Side-chain swaps in a minibinder against DNA polymerase III subunit theta

The target is DNA polymerase III subunit theta from Enterobacterales: MSHFNIAEKSKEEQDKANVDLAASGVAFKEWLEHCVSIEEVASMQPSYLQDFFKERLSFYRDKLPQKRQWESGFPPRGLPVLAYVNRVYELAMYKTEGWFYLDDGRFDKKAEVDPKYWMMLPPYPSR

The starting minibinder has 69 residues: SRYEEARAGYEIYKKILVEYMNENIKKTPDYKKLMKKIKEADELEDIDEKFEKLFEIHDLLQKAIKKLQ

A model of the two together, with the target as the first chain:
Amino acid sequence: MSHFNIAEKSKEEQDKANVDLAASGVAFKEWLEHCVSIEEVASMQPSYLQDFFKERLSFYRDKLPQKRQWESGFPPRGLPVLAYVNRVYELAMYKTEGWFYLDDGRFDKKAEVDPKYWMMLPPYPSR
Amino acid sequence: SRYEEARAGYEIYKKILVEYMNENIKKTPDYKKLMKKIKEADELEDIDEKFEKLFEIHDLLQKAIKKLQ
């Protein structure tokens, strides 16, 4: 039998629908970097559905588009990029001779440790 | 691009909310009201405003479901 009205569902089905909706809200706020307390929201859900809440939160997190801010591998040669290496950010360039970091306005400092992650820099402002 | 990712996220969230509405409140006065708000969200141009509208709809949906329990 079709249940298009939540009042027609069992108590357990009603509770699961509410928990599922709450989990989706948490995942999307989190994804958008809005302030949300997962612990506070979880505490508002029935105790017997705590594992279900965590399962649905993971489900919605996996559904969201991957926010890839960092690329692995090698950028186009000669392109200034933002690199992540040794837990710091460096401006870097991948050349024929390997990776170089920005030093005194030029990409001439040969990398002692190659960055594993990089991302494109934004375009320069128009003049 | 970040804009394309945000647009994809918007469509996913909207689909989830509409599915919940269809599954839980379709036979209620709130259904038509909330579907109108979905259309209003679609007509907005600014992606941040679109998400704010979806969060509003989410809150209203939670209230509508609780009224029926």

All structures and binding outcomes here are computed, not measured.

Round 1. Grafting E5R/N22S/I65L onto the starting design is predicted to loosen its grip, so the start remains the reference, the best design so far. Binder E5 and N22 in helix 1 only graze the target, while I65 in helix 3 rests on target I6. The variant cannot be placed reliably, so contacts cannot identify the harmful swap.

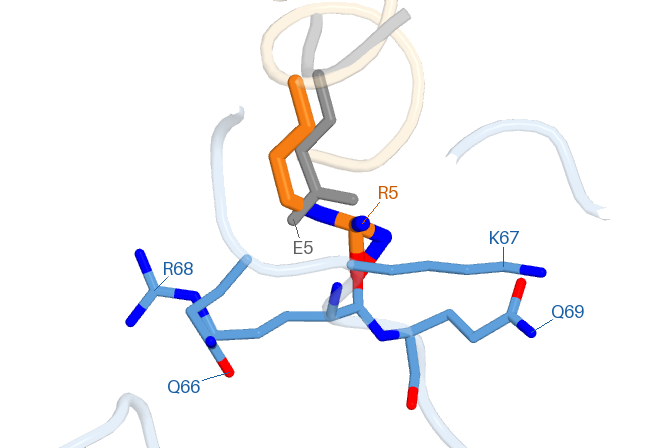
E5R beside target Q66, K67 and R68, with the old side chain in gray, the new one in orange and target residues in blue. Each close-up shows one of several predicted models, with close polar atoms joined by dashes; only those that persist from model to model count as bonds in the text.

Round 2. Per the model, binding after T28S/F51Y/L68G moves sharply downward. Binder T28 is a loop residue with little contact, but in helix 3, F51 lies against target W31 and L32, and L68 against target I6. A hydroxyl in a nonpolar patch or a flexible glycine in a helix could each be costly, though no dependable pose is available to check either idea.

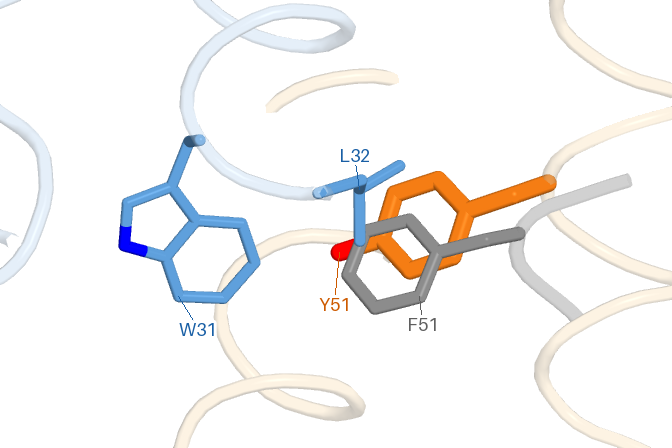
F51Y beside target W31 and L32.

Round 3. Y13F in the binder produces much tighter predicted binding and becomes the reference. In helix 1, both the old ring and the new one sit against target F28. Only a hydroxyl is removed, which suggests that this site favors a ring with no polar group to pull away from water.

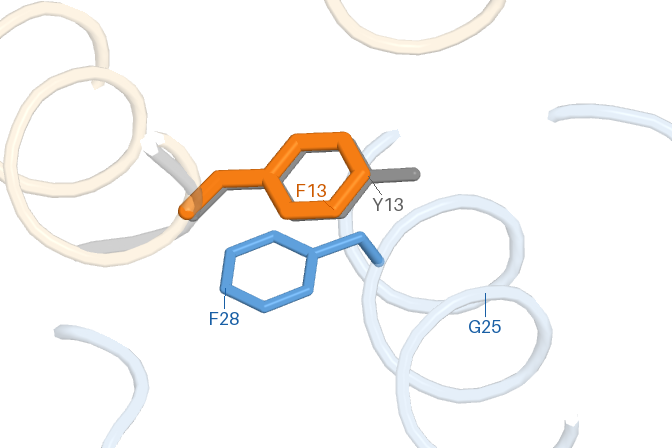
Y13F beside target G25 and F28.

Round 4. In the L61Y variant, the modelled interaction is greatly weakened. Binder L61 in helix 3 meets target L21, one leucine against another. Tyrosine may be too large or too polar for that space, but the variant has no trustworthy pose to confirm this.

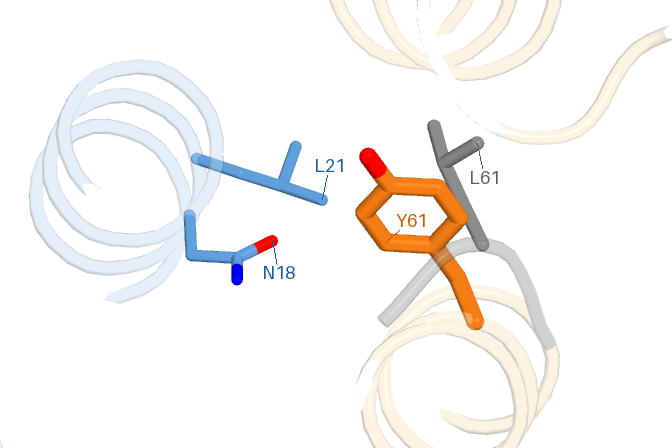
L61Y beside target N18 and L21.

Round 5. F13Y/E23K is expected to render the binder far less potent at binding the target. Binder Y13 still contacts target F28, K23 keeps the backbone hydrogen bond to target K9, and binder E5 even gains a salt bridge to target R68. These contacts do not explain the drop. Reversing round 3 is the likely cause, although a cost from the lysine cannot be excluded.

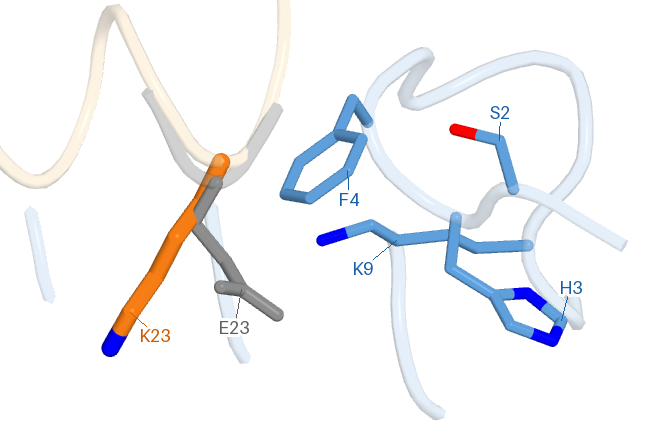
E23K beside target S2, H3, F4 and K9.

Round 6. Introducing N24E into the reference greatly loosens its predicted grip. At the end of helix 1, binder N24 pairs backbone to backbone with target I6, packs against it and hydrogen bonds to target K9. Glutamate merely brushes target Q14, and the backbone bonds from binder E23, I25 and K26 also disappear. The longer, charged side chain seems to unsettle the whole segment's hold on the target's N-terminal region.

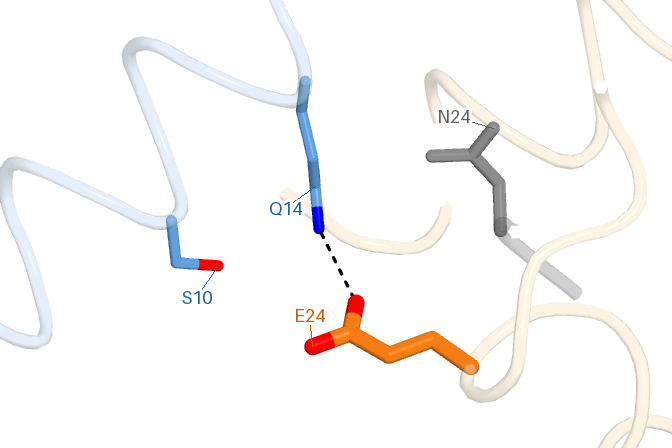
N24E near target S10 and Q14, with the old binder laid onto the new pose.

Round 7. Computed binding after E23V moves neither up nor down to any clear degree, and the reference stays. This helix 1 position bonds to target K9 through its backbone, which valine can do equally well. Binder K27 and H58 gain hydrogen bonds while F51 loses target W31. The glutamate side chain appears dispensable here.

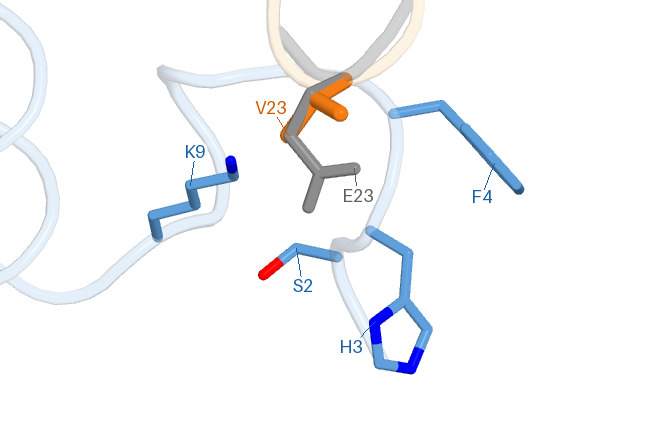
E23V beside target S2, H3, F4 and K9.

Round 8. A6I, compared with the reference, produces roughly equivalent predicted binding and is not kept. Binder A6 in helix 1 scarcely reaches target W31, whereas isoleucine packs against it. An added hydrophobic contact is evidently no guarantee of a better design.

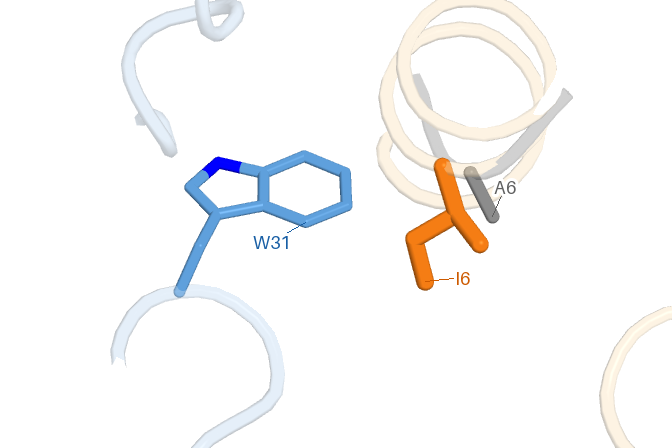
A6I beside target W31.

Round 9. In the G9M/Q62T variant, the predicted interaction is severely weakened. Binder G9 in helix 1 makes little contact, and methionine extends to target W31, L64 and P65. However, threonine in helix 3 largely gives up the packing of Q62 on target L21, while binder I12 loses target K63 and binder F51 loses target W31. Methionine may crowd its neighbors, or threonine may fall short, and the pair does not separate these effects.

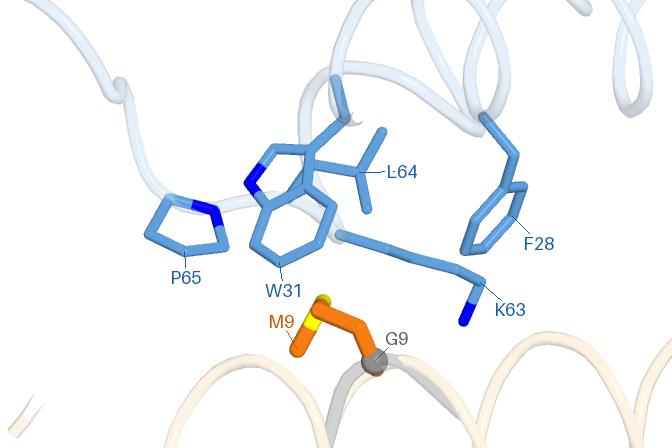
G9M near target F28, W31, L64 and P65, with the old binder laid onto the new pose.

Round 10. G9A/N22M/K27R is predicted to leave the binder about equally potent at binding, and the reference is unchanged. Alanine gains contact with target W31, position 22 stays peripheral, and the loop arginine loses the packing of K27 on target F4. Binder I25 also loses its backbone bond to target F4, so gains and losses may cancel.

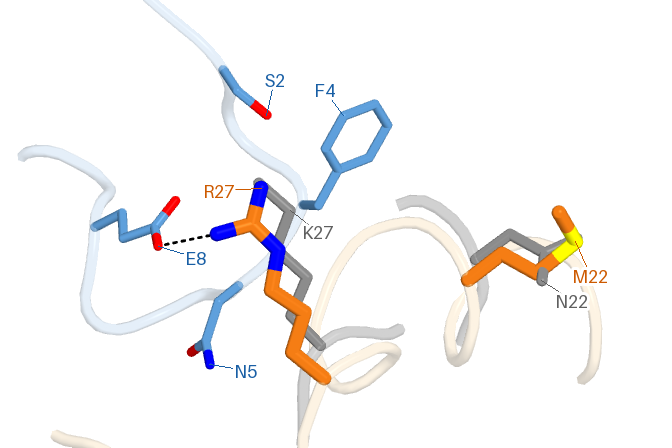
K27R and N22M beside target S2, F4, N5 and E8.

Round 11. Grafting I16M/E23Q/N24Y onto the reference loosens its modelled grip. Among these helix 1 residues, M16 keeps target F28 and Y60 and adds target S24. Binder Y24 retains the backbone pairing with target I6 and lies against target K9 and A17, but positions 23 and 24 both lose their hydrogen bonds to that lysine. These losses may outweigh the new packing, though no single swap can be blamed.

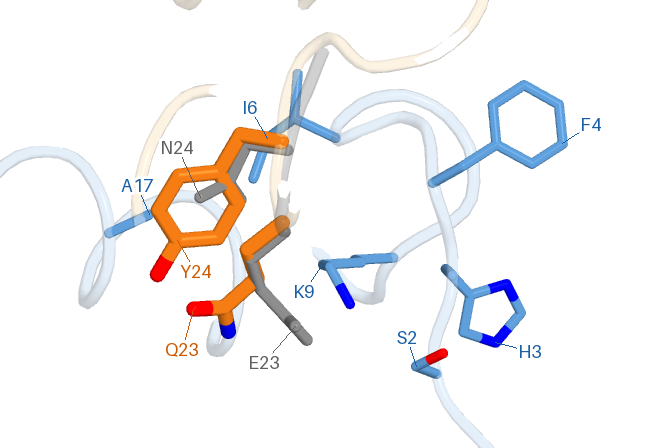
N24Y and E23Q beside target F4, I6, K9 and A17.

Round 12. Per the model, binding after A6K/N24F moves upward, and both swaps enter the reference. Binder K6 reaches target L32, and nearby R2 gains a hydrogen bond to the backbone of target W31. Binder F24 trades the asparagine's hydrogen bonds for packing across target K9, E13, Q14 and A17. The carbon portions of polar side chains can support an aromatic ring, which may help here, but either swap could carry the gain.

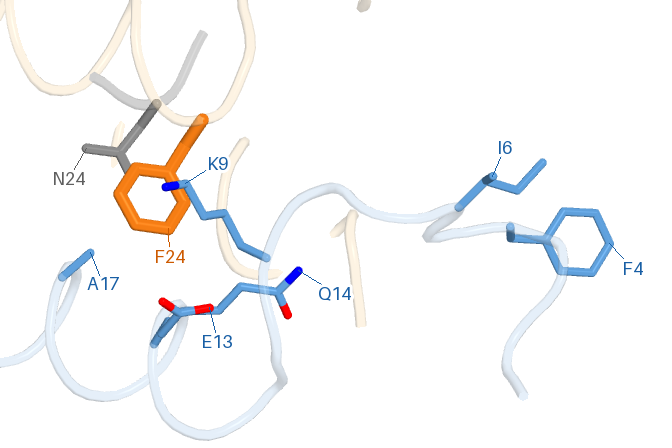
N24F beside target I6, K9, E13, Q14 and A17.

Round 13. F13Y/F51L in the binder produces much looser predicted binding than the reference. Binder Y13 keeps target F28 and adds target S24, while L51 keeps target L32 and adds target F28. Meanwhile, binder R2 and K6 lose their newly gained contacts, and I12 leaves target F28. The hydroxyl is again a suspect, although the smaller side chain at 51 may contribute.

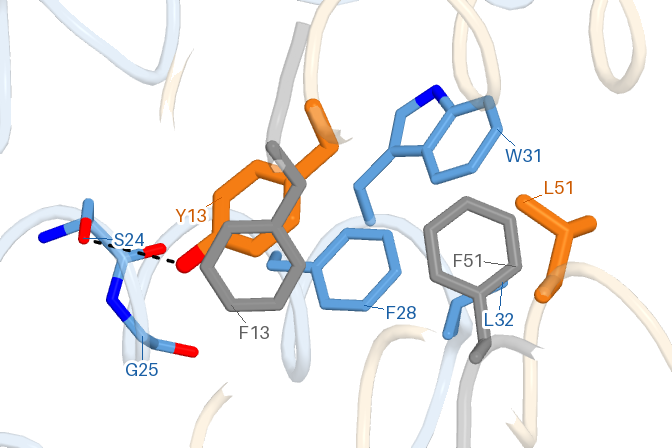
F51L and F13Y beside target S24, F28, W31 and L32.

Round 14. In the F55W/I65W variant, the computed interaction is greatly weakened. On helix 3, W55 adds target G25 to the phenylalanine's contacts with target F28, K29 and L32. Binder position 65 switches from target Q14 and N18 to target I6, A17 and L21. Binder R2, K6 and E23 all lose contacts, suggesting that the added bulk changes how helix 1 sits.

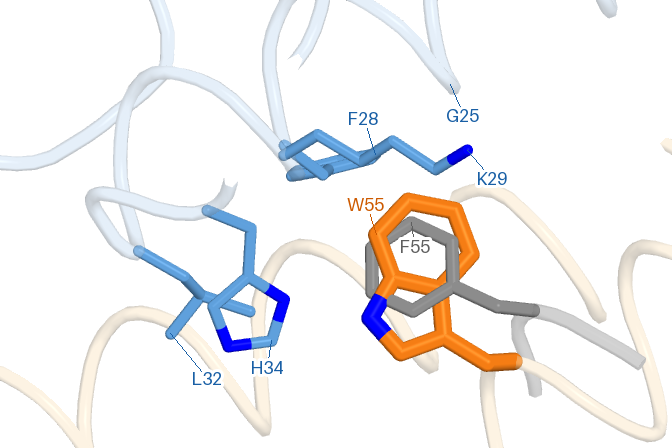
F55W beside target G25, F28, K29, L32 and H34.

Round 15. G9V/I12M/H58N is predicted to render the binder more potent at binding, and all three swaps are carried forward. Where glycine offers almost nothing, V9 meets target F28, W31, L64 and P65. Binder M12 keeps target F28 and adds target L64, while N58 in helix 3 preserves the histidine's packing on target L21 and hydrogen bond to its backbone. Binder E5, K6 and I16 also gain packing. Better filling of the hydrophobic patch is a plausible reason, but no swap is tested alone.

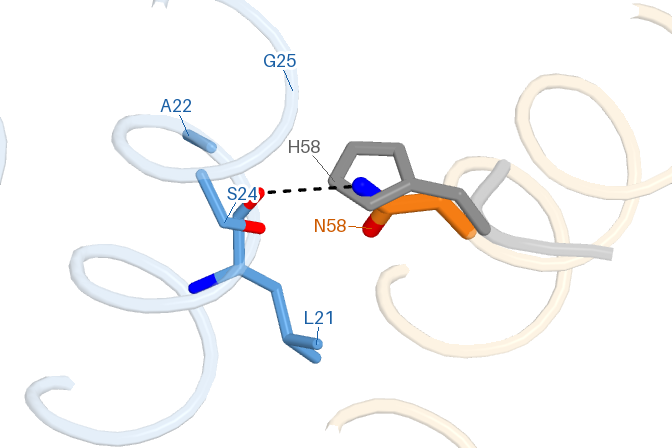
H58N beside target L21, A22, S24 and G25.

Round 16. Adding F13Y/Y20R/E23D to the reference leaves its predicted grip about unchanged, and the swaps are not kept. In helix 1, R20 replaces the tyrosine's hydrogen bond to target D20 with a salt bridge, but approaches the like charge of target R56. The shorter D23 loses the salt bridge that E23 now makes to target K9, and Y13 stays on target F28. Given the earlier cost of this tyrosine, either the other swaps compensate or the current reference tolerates it better.

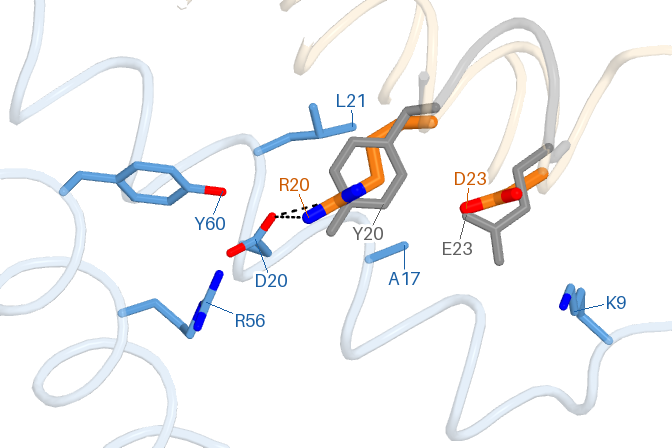
Y20R and E23D beside target K9, D20, L21 and R56.

Round 17. Modelled binding after T28S holds roughly level, so the reference stands. Neither residue makes lasting contact with the target from this loop. That tolerance points toward F51Y or L68G as the trouble in round 2, although the background differs.

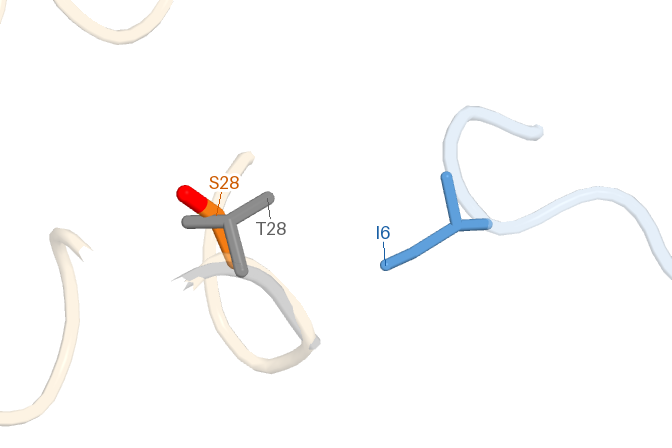
T28S with target I6.

Round 18. R2E/I16V/A64V produces predicted binding about equivalent to that of the reference, which is retained. Binder E2 loses the arginine's contacts with target W31, the shorter V16 draws back from target F28 and Y60, and position 64 in helix 3 stays off the interface. The lost contacts seem to matter little, unless another effect of the swaps offsets them.

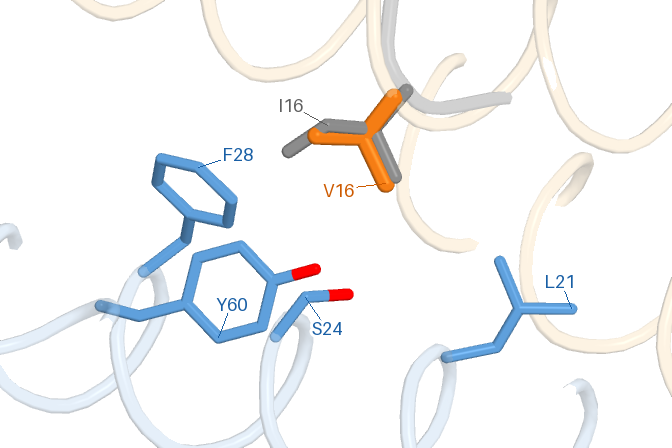
I16V beside target L21, S24, F28 and Y60.

Round 19. In the E5V/N58Y/L61V variant, the predicted interaction is weakened. Binder V5 touches target W31 and P65, as glutamate does. Binder Y58 still packs on target L21 but hydrogen bonds to target S24 instead of the leucine's backbone, and V61 hardly reaches that leucine. A poorer fit around target L21 is a reasonable inference, without singling out one swap.

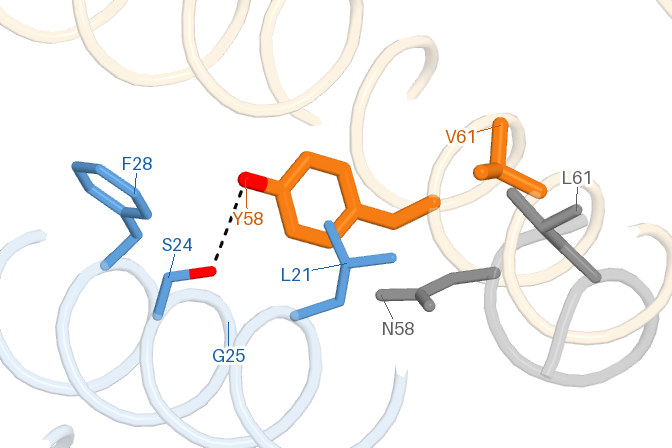
N58Y and L61V beside target L21, S24, G25 and F28.

The best design overall comes from round 15 and carries A6K/G9V/I12M/Y13F/N24F/H58N. It is predicted to bind far better than the start, and its interface is modelled with confidence.

Its sequence is: SRYEEKRAVYEMFKKILVEYMNEFIKKTPDYKKLMKKIKEADELEDIDEKFEKLFEINDLLQKAIKKLQ

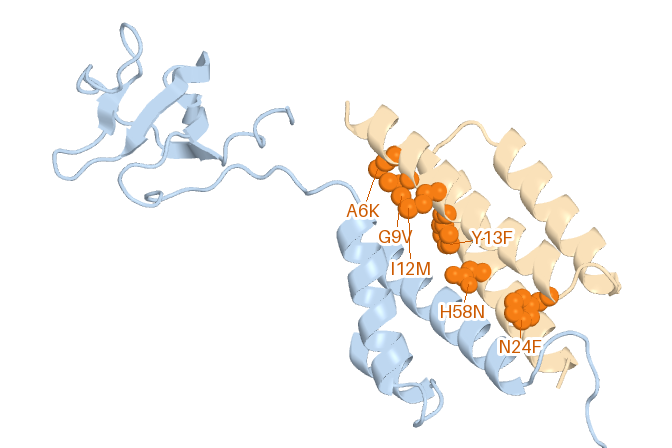
The final complex, with the target in pale blue, the binder in pale orange and side chains that differ from the start as orange spheres.

The predictions favor a binder that covers the target's hydrophobic patch of F28, W31, L32, L64 and P65 with nonpolar side chains: V9, M12 and F13 from helix 1, and F51 and F55 from helix 3. Phenylalanine at binder position 13 has the clearest support, while V9 and M12 are supported only as part of a group. Around target L21, the favored binder has leucine at 61, glutamine at 62 and a residue such as asparagine at 58 that bonds to the target backbone. Further along, it offers target D20 a polar partner at position 20 and lays F24 across target K9, E13, Q14 and A17.

The predictions tolerate some change at binder positions 6, 23 and 28. They disfavor glutamate at 24, tyrosine at 61 and, in most backgrounds, tyrosine at 13. Paired tryptophans at 55 and 65 also fare poorly, as does methionine at 9 with threonine at 62, so added bulk appears worthwhile only where it suits the space the target offers.